The binder covers a patch of neighbouring strands, loops and a short stretch of helix on a calcineurin-like phosphoesterase domain-containing protein from Desulforamulus ferrireducens. This surface mixes hydrophobic side chains with charged and polar ones.

Target sequence: MLGRIFIPPTLLESTEKKVLHLSDTPTTLYPAIQQLISSLKPDVVIHTGDLADDIKLENNPHLLAYYSRSIVPLLAALENSQAEQLFIVPGNHDHVDVITQHIQKIELLPEGSQLQIGCSTFGLAHRLKKLPQQAEFHLYGHNFRQPLHEQQDAHYLNGLNHIHVILLPSNRIFKISYPWSTNHDRRMTKNLPKTI

The binder is a nanobody, starting as: QVQLVETGGGLVQAGGSLRLSCAASGSTSNLRTAGWFRQAPGKEREFVATISLRFDATYYADSVKGRFTISRDNGKNMVYLQMHSLKPEDTAIYYCAADWKYIGPRPERFDYWGQGTQVTVSS

A model of the two together, with the target as the first chain:
């Protein structure tokens, strides 16, 4: 029921800059994300899209008002965090104009954006095929696809599969499991709740 | 109020390089984003590149990826477009634009625009 996100002790003890990567988050995950951010205290948070993934807004455009209210706790958790840099790459189930109504510190970036954090380059997209051609870290989500051909000396991190924490400047990557119910809550089956 | 002035346009041979500059003046401390757009005769204004003025996140049109680089100079209120491997189809008036919370390719969302600078690429 309640899924806790386990944080390795070595990660909590690190003094390096912490980059937290999330993607395709169902609304039921938001309390666990708030606890994660409070414990980990990441310096940078990057969400690679589908903020309220259980709503499937692209397929349910009539739920826009519900989407707008539903994303508020996640955006508030990010805005109120100690993170110095906050980025969202909107996905296919997101609405850019609605998101901009709720943010101040957060920057919205289109798919294919490039970013430098410390001495490391990041390529960001929701969908794998929209990633820029060159970066040291490619962050994405959307589905379980993996690249057929990887750029040499690059890391491809699918935020649907794992929560990632990247330590800079060491470039250590921690792959942290989502709670076991997360894929069900993303409505990856046909048994999703219909009450709102 | 914000004024944007582009410089660095001109005539260059195909395969050549050019660097455009955009100087911002006025109440610039609240600007979040800047970008470059271009318009060839008889065509609609086309997105080229954008940059976040706080964190230097960048986004490029597919037609210029790998050839153009957007950058900025914090201390001078300057945004640059470094163009390499120029092609005749890059010929256009290049416009600097500023200010929106999203660096995506939506010209109608940018509040401030420069007058433009002509880039002509000869074969």
């Amino acid at each position: 029921m309640l899924g806790r996100i386990f944080i390795p002790p070595t990660l909590l003890e690190s003094t390096e800059k912490k980059v937290l990567h999330l993607s395709d988050t169902p609304t039921t995950l938001y309390p666990a994300i708030q606890q994660l951010i409070s414990s980990l205290k990441p310096d940078v948070v990057i969400h690679t899209g589908d903020l309220a993934d259980d709503i499937k807004l692209e397929n349910n455009p009539h739920l826009l008002a519900y989407y707008s209210r539903s994303i508020v706790p996640l955006l508030a958790a990010l805005e109120n965090s100690q993170a110095e840099q906050l980025f969202i790459v909107p996905g296919n189930h997101d609405h850019v104009d609605v998101i901009t109504q709720h943010i101040q510190k957060i920057e919205l970036l289109p798919e294919g954006s490039q970013l430098q954090i410390g001495c490391s380059t990041f390529g960001l997209a929701h969908r794998l095929k929209k990633l820029p051609q060159q970066a040291e870290f490619h962050l994405y989500g959307h589905n379980f696809r993996q690249p057929l051909h990887e750029q040499q000396d690059a890391h491809y991190l699918n935020g649907l599969n794992h929560i990632h924490v990247i330590l800079l400047p060491s470039n250590r990557i921690f792959k942290i499991s989502y709670p076991w119910s997360t894929n069900h809550d993303r409505r990856m089956t046909k048994n999703l709740p219909k009450t709102i | 109020q914000v004024q944007l002035v582009e410089t660095g346009g001109g005539l260059v041979q195909a395969g050549g390089s050019l660097r455009l500059s955009c100087a911002a003046s006025g109440s610039t401390s609240n600007l979040r984003t800047a970008g470059w757009f271009r318009q060839a005769p008889g065509k609609e204004r086309e997105f080229v590149a954008t940059i976040s003025l706080r964190f230097d996140a960048t986004y490029y049109a597919d037609s210029v990826k790998g050839r153009f680089t957007i950058s900025r100079d914090n201390g001078k209120n300057m945004v640059y477009l470094q163009m390499h491997s120029l092609k005749p189809e890059d010929t256009a008036i290049y416009y600097c634009a500023a200010d929106w919370k999203y660096i995506g390719p939506r010209p109608e969302r940018f509040d401030y625009w420069g007058q433009g600078t002509q880039v002509t690429v000869s074969s």

Numbering runs sequentially along each chain, not by an antibody scheme. All structures and binding effects here come from computation, not experiment. Each variant is compared with the baseline, the best design up to that point.

## Positions 102 and 103

What follows from Y to G at position 102 and I to M at position 103? In the binder's CDR3, Y102 rests on target V96, L108, L109 and P110, and I103 on L109 and P110.

Predicted binding is essentially unchanged, and the baseline stays. G102 makes no lasting contact, while M103 keeps L109 and P110 and adds target P90 and V96. The flexible methionine may compensate for the missing ring.

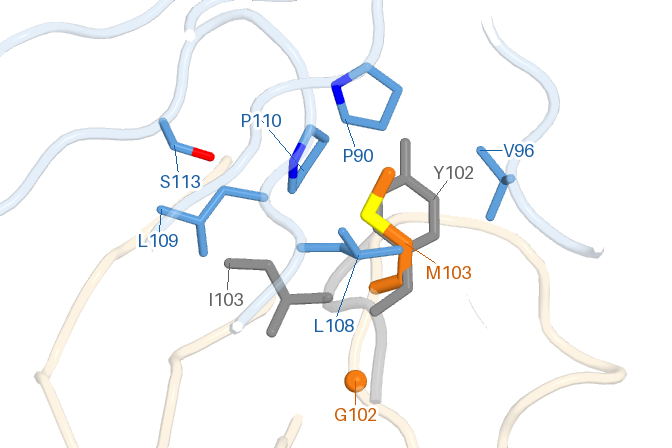
Positions 102 (Y to G) and 103 (I to M) with target P90, V96 and L108 to P110; old side chains are gray, new ones orange and target residues blue. The close-ups each come from a single predicted structure, whose polar contacts are dashed; the description keeps to bonds found in a majority of the models.

## Positions 54 and 55

How does CDR2 respond to R to G at position 54 and F to I at position 55? R54 hydrogen-bonds to the backbone of target K105, and F55 lies against target Q85, F87 and E107.

Predicted binding is much weaker, and the binder can no longer be placed reliably. Losing the flat ring, the arginine's hydrogen bond or both could be responsible.

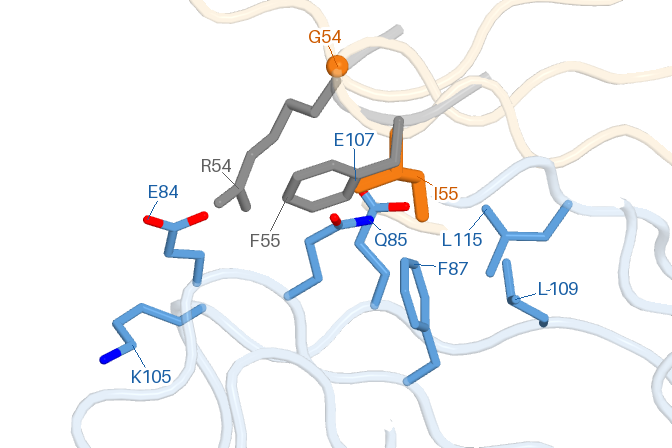
R to G at position 54 and F to I at position 55, overlaid on the earlier pose near target Q85, F87, K105 and E107.

## Positions 56 and 106

What about D to G at position 56 and R to K at position 106? Binder D56 only grazes target Q114, and R106 only grazes target D97.

Predicted binding is improved, and both substitutions enter the baseline. G56 still grazes Q114 and K106 has no stable contact, so contacts do not explain the gain. Glycine may ease the CDR2 turn.

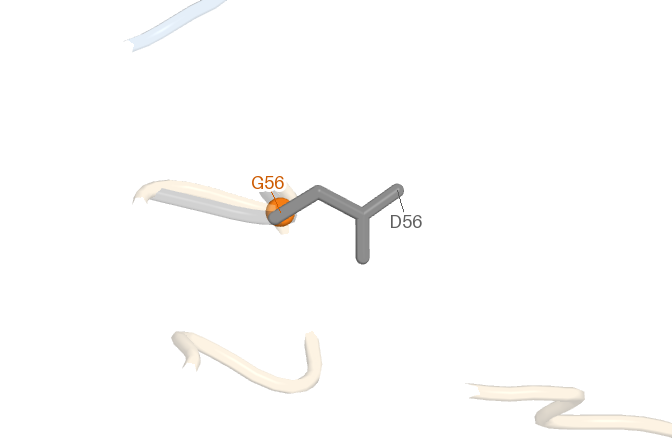
D to G at position 56, with no target residue near enough to draw.

## Positions 57 and 109

What happens with A to Y at position 57 and R to H at position 109? Binder A57 sits against target L109 and L115, and R109 forms a salt bridge with target D97.

This is a far poorer predicted binder, with no dependable pose. Tyrosine may crowd the leucines, while histidine, shorter and mostly neutral, is an unlikely replacement in the salt bridge.

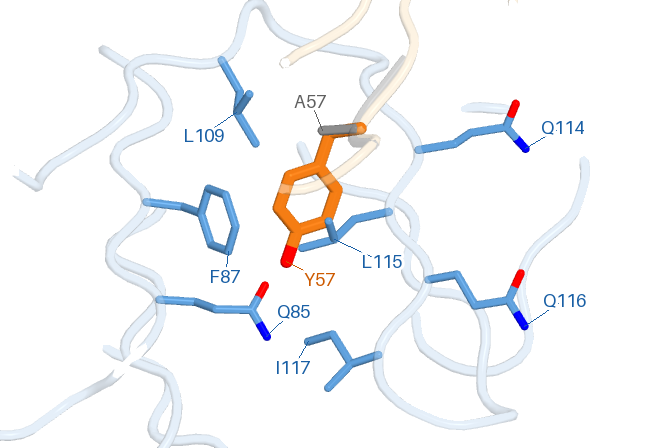
A to Y at position 57, overlaid on the earlier pose near target F87, L109 and L115.

## Positions 32 and 109

And R to H at position 32, with R to E at position 109? In CDR1, R32 hydrogen-bonds to the backbone of target Q104, while binder R109 pairs with target D97.

Predicted binding is reduced. H32 instead touches and hydrogen-bonds to target E107, and E109 has no lasting partner. An acid facing D97 is a plausible cost, though the shift at position 32 may contribute.

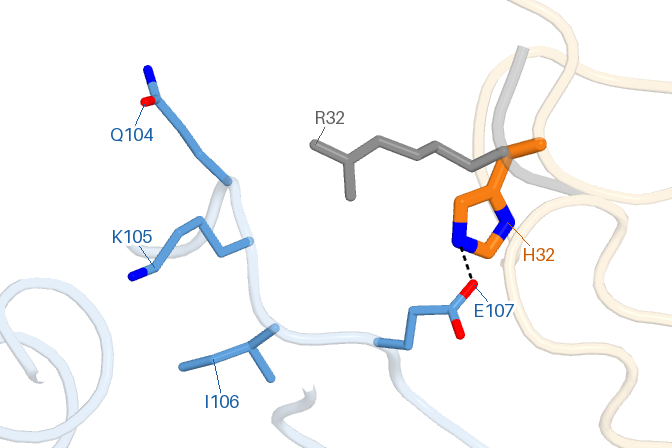
R to H at position 32, with target Q104 to E107.

## Positions 55 and 103

What comes of F to H at position 55 and I to M at position 103? F55 contacts target Q85, F87 and E107; in this baseline, I103 only brushes target L108.

Predicted binding holds about level, so the baseline stands. H55 keeps all three contacts and adds hydrogen bonds to Q85 and E107. M103 lies on target L109 and P110 and bonds backbone to backbone with L108. Histidine probably preserves the ring's fit, and the extra bonds may merely replace bonds to water.

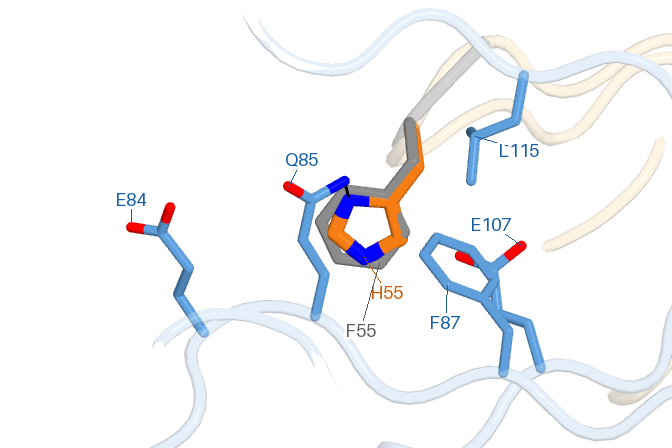
F to H at position 55, with target Q85, F87 and E107.

## Positions 34 and 110

What is the effect of A to T at position 34 and F to Y at position 110? Neither binder residue, one in CDR1 and one in CDR3, has a persistent target contact.

Predicted binding is much stronger, and both substitutions are carried forward. The new residues stay off the target too, but binder I103 gains contact with target E107, while Y102 leaves target L108. One or both added hydroxyls may help shape the loops, though that is an inference.

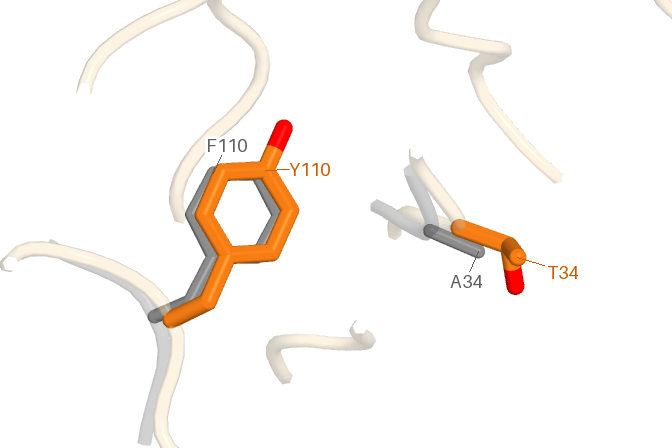
A to T at position 34 and F to Y at position 110, with no target residue in drawing range.

## Positions 57 and 59

How does the binder take A to I at position 57 and Y to F at position 59? A57 meets target L109 and L115, and Y59 lies along target P110, E111, G112 and S113.

Predicted binding is sharply reduced, and the pose becomes uncertain. Phenylalanine removes only a hydroxyl, so the bulkier isoleucine is the likelier cause.

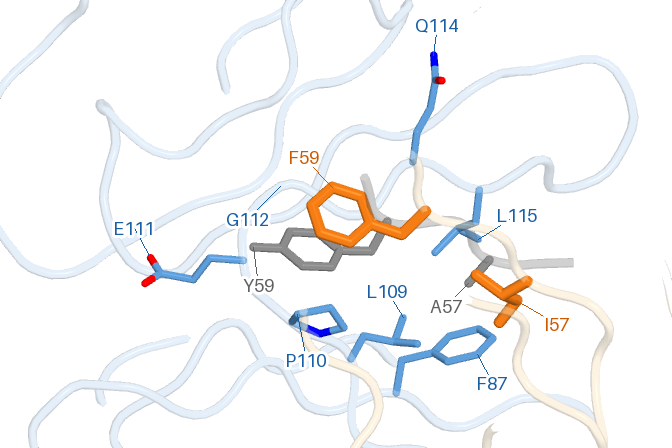
A to I at position 57 and Y to F at position 59, with target L109 to G112 and L115.

## Positions 30 and 52

What do N to S at position 30 and S to G at position 52 do? Binder N30 has no regular target partner, whereas S52 hydrogen-bonds to target E107.

The variant is a poorer predicted binder. Neither new residue holds a contact, although binder R54 regains its bond to the backbone of target K105. Losing the hydroxyl that serves E107 is the simplest explanation.

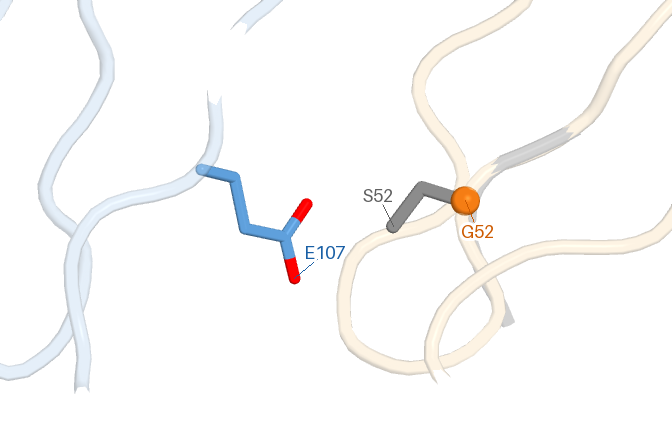
S to G at position 52, with target E107.

## Positions 57 and 105

Where do A to R at position 57 and P to G at position 105 lead? A57 touches target L109 and L115, and binder P105 rests on target P110.

Predicted binding is far weaker, and no trustworthy pose emerges. A long, charged side chain probably suits the leucines badly, and glycine may also loosen CDR3.

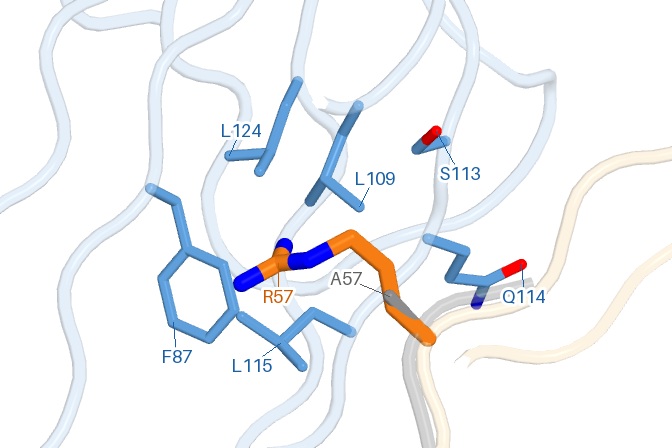
A to R at position 57, overlaid on the earlier pose near target F87, L109 and L115.

## Positions 57 and 59 again

What of A to V at position 57 and Y to Q at position 59? The alanine lies against target L109 and L115, and the tyrosine covers target P110 to S113.

Predicted binding is greatly reduced, with the binder's placement unresolved. Even valine may be too large here. Four bulkier residues at position 57 share this outcome, suggesting a tight fit, although each comes with a second substitution.

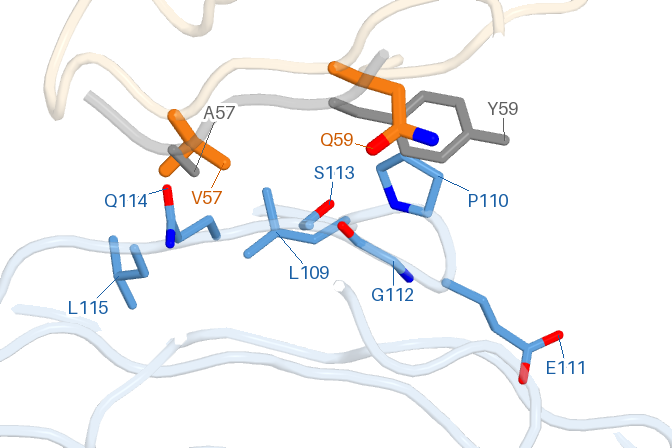
A to V at position 57 and Y to Q at position 59, with target L109 to L115.

## Positions 58 and 103

How do T to Y at position 58 and I to F at position 103 fare? T58 bonds backbone to backbone with target Q114, and I103 contacts target E107 and L109.

Predicted binding is weaker. Y58 keeps the bond and also leans on Q114, and F103 lies on target L109 and P110, but the salt bridge from binder R109 to target D97 disappears. The rigid ring at position 103 may displace CDR3.

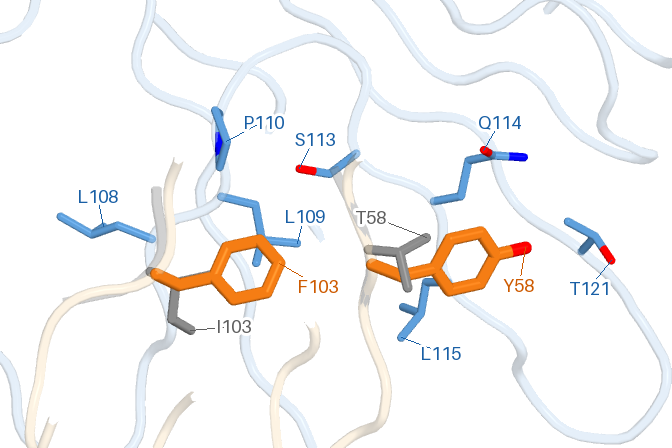
T to Y at position 58 and I to F at position 103, with target L109, P110 and Q114.

## Positions 103 and 104

What results from I to T at position 103 and G to P at position 104? I103 sits on target E107 and L109, while G104 just skims target P110.

A much poorer predicted binder results. Neither new residue keeps a target contact, and binder K101 loses its hydrogen bond to the backbone of target T100. Threonine offers less hydrophobic surface, and proline may forbid a bend that glycine allows.

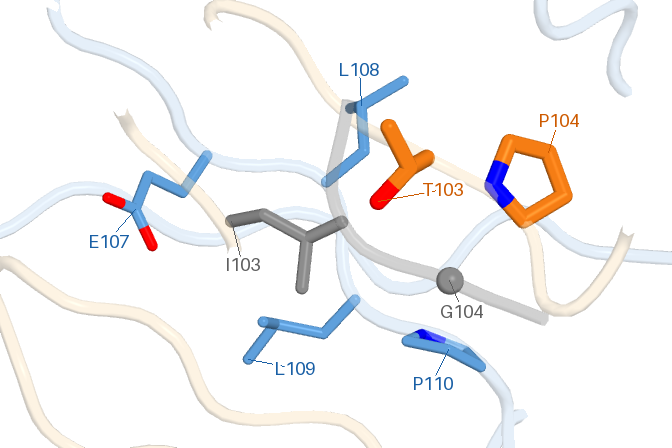
I to T at position 103 and G to P at position 104, with target E107 to P110.

## Positions 56 and 104

And G to S at position 56, with G to P at position 104? Binder G56 brushes target Q114 and L115, and G104 brushes target P110.

Predicted binding is much reduced. S56 still brushes Q114, and P104 meets target V96. Binder Y102 gains contacts with target E107 and L108, including a backbone bond to L108, while I103 loses E107 and L109. Both variants with P104 dislodge residue 103, which suggests that proline reshapes the loop.

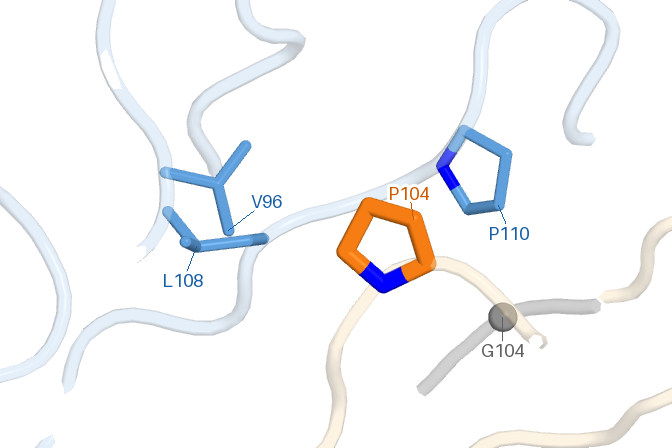
G to P at position 104, with target V96, L108 and P110.

## Positions 59 and 104

What changes with Y to S at position 59 and G to S at position 104? Y59 spans target P110 to S113, and G104 lightly touches target P110.

Predicted binding is weaker. S59 scarcely reaches that stretch, S104 holds no contact, and binder K101 lets go of target T100. Binder R54 gains bonds to target K105 and E107, and Y102 meets target V96, but these apparently cannot offset the lost ring and altered loop.

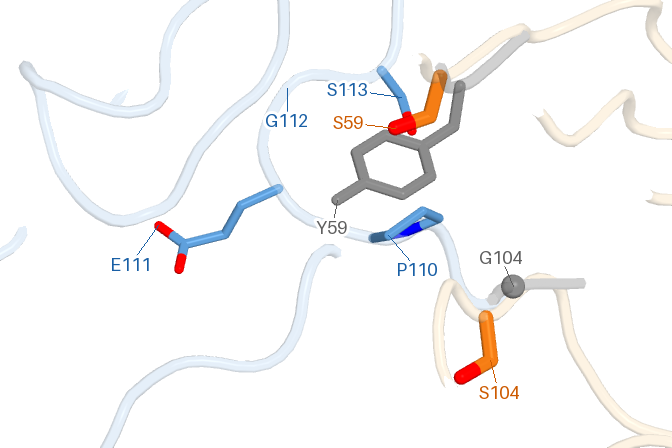
Y to S at position 59 and G to S at position 104, with target P110 to S113.

## What this target wants

The best design carries A to T at position 34, D to G at position 56, R to K at position 106 and F to Y at position 110. It is a far better predicted binder than the start, with a confidently modelled interface.

Final sequence: QVQLVETGGGLVQAGGSLRLSCAASGSTSNLRTTGWFRQAPGKEREFVATISLRFGATYYADSVKGRFTISRDNGKNMVYLQMHSLKPEDTAIYYCAADWKYIGPKPERYDYWGQGTQVTVSS

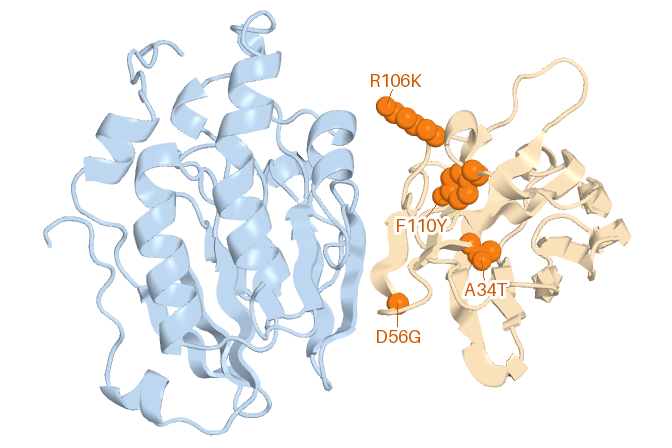
The final complex, with the target pale blue, the binder pale orange and side chains that differ from the start as orange spheres.

Because the substitutions come in pairs, individual roles remain inferences. In CDR2, the predictions favor a hydroxyl at position 52 for target E107, a flat ring (F or H) at 55 against target Q85 and F87, a small alanine at 57 against target L109 and L115, and tyrosine at 59 along target P110 to S113. Binder T58 adds a backbone bond to target Q114, and R32 in CDR1 bonds to the backbone of target Q104.

In CDR3, they favor a non-aromatic hydrophobic residue (I or M) at position 103 on target L109, glycine at 104 and arginine at 109 for target D97. Binder K101 holds target T100, and P105 rests on target P110.

They weigh against bulk at binder position 57, proline at 104 and an acid at 109. Both predicted gains come from residues with little or no target contact, so the positions around the interface also deserve attention.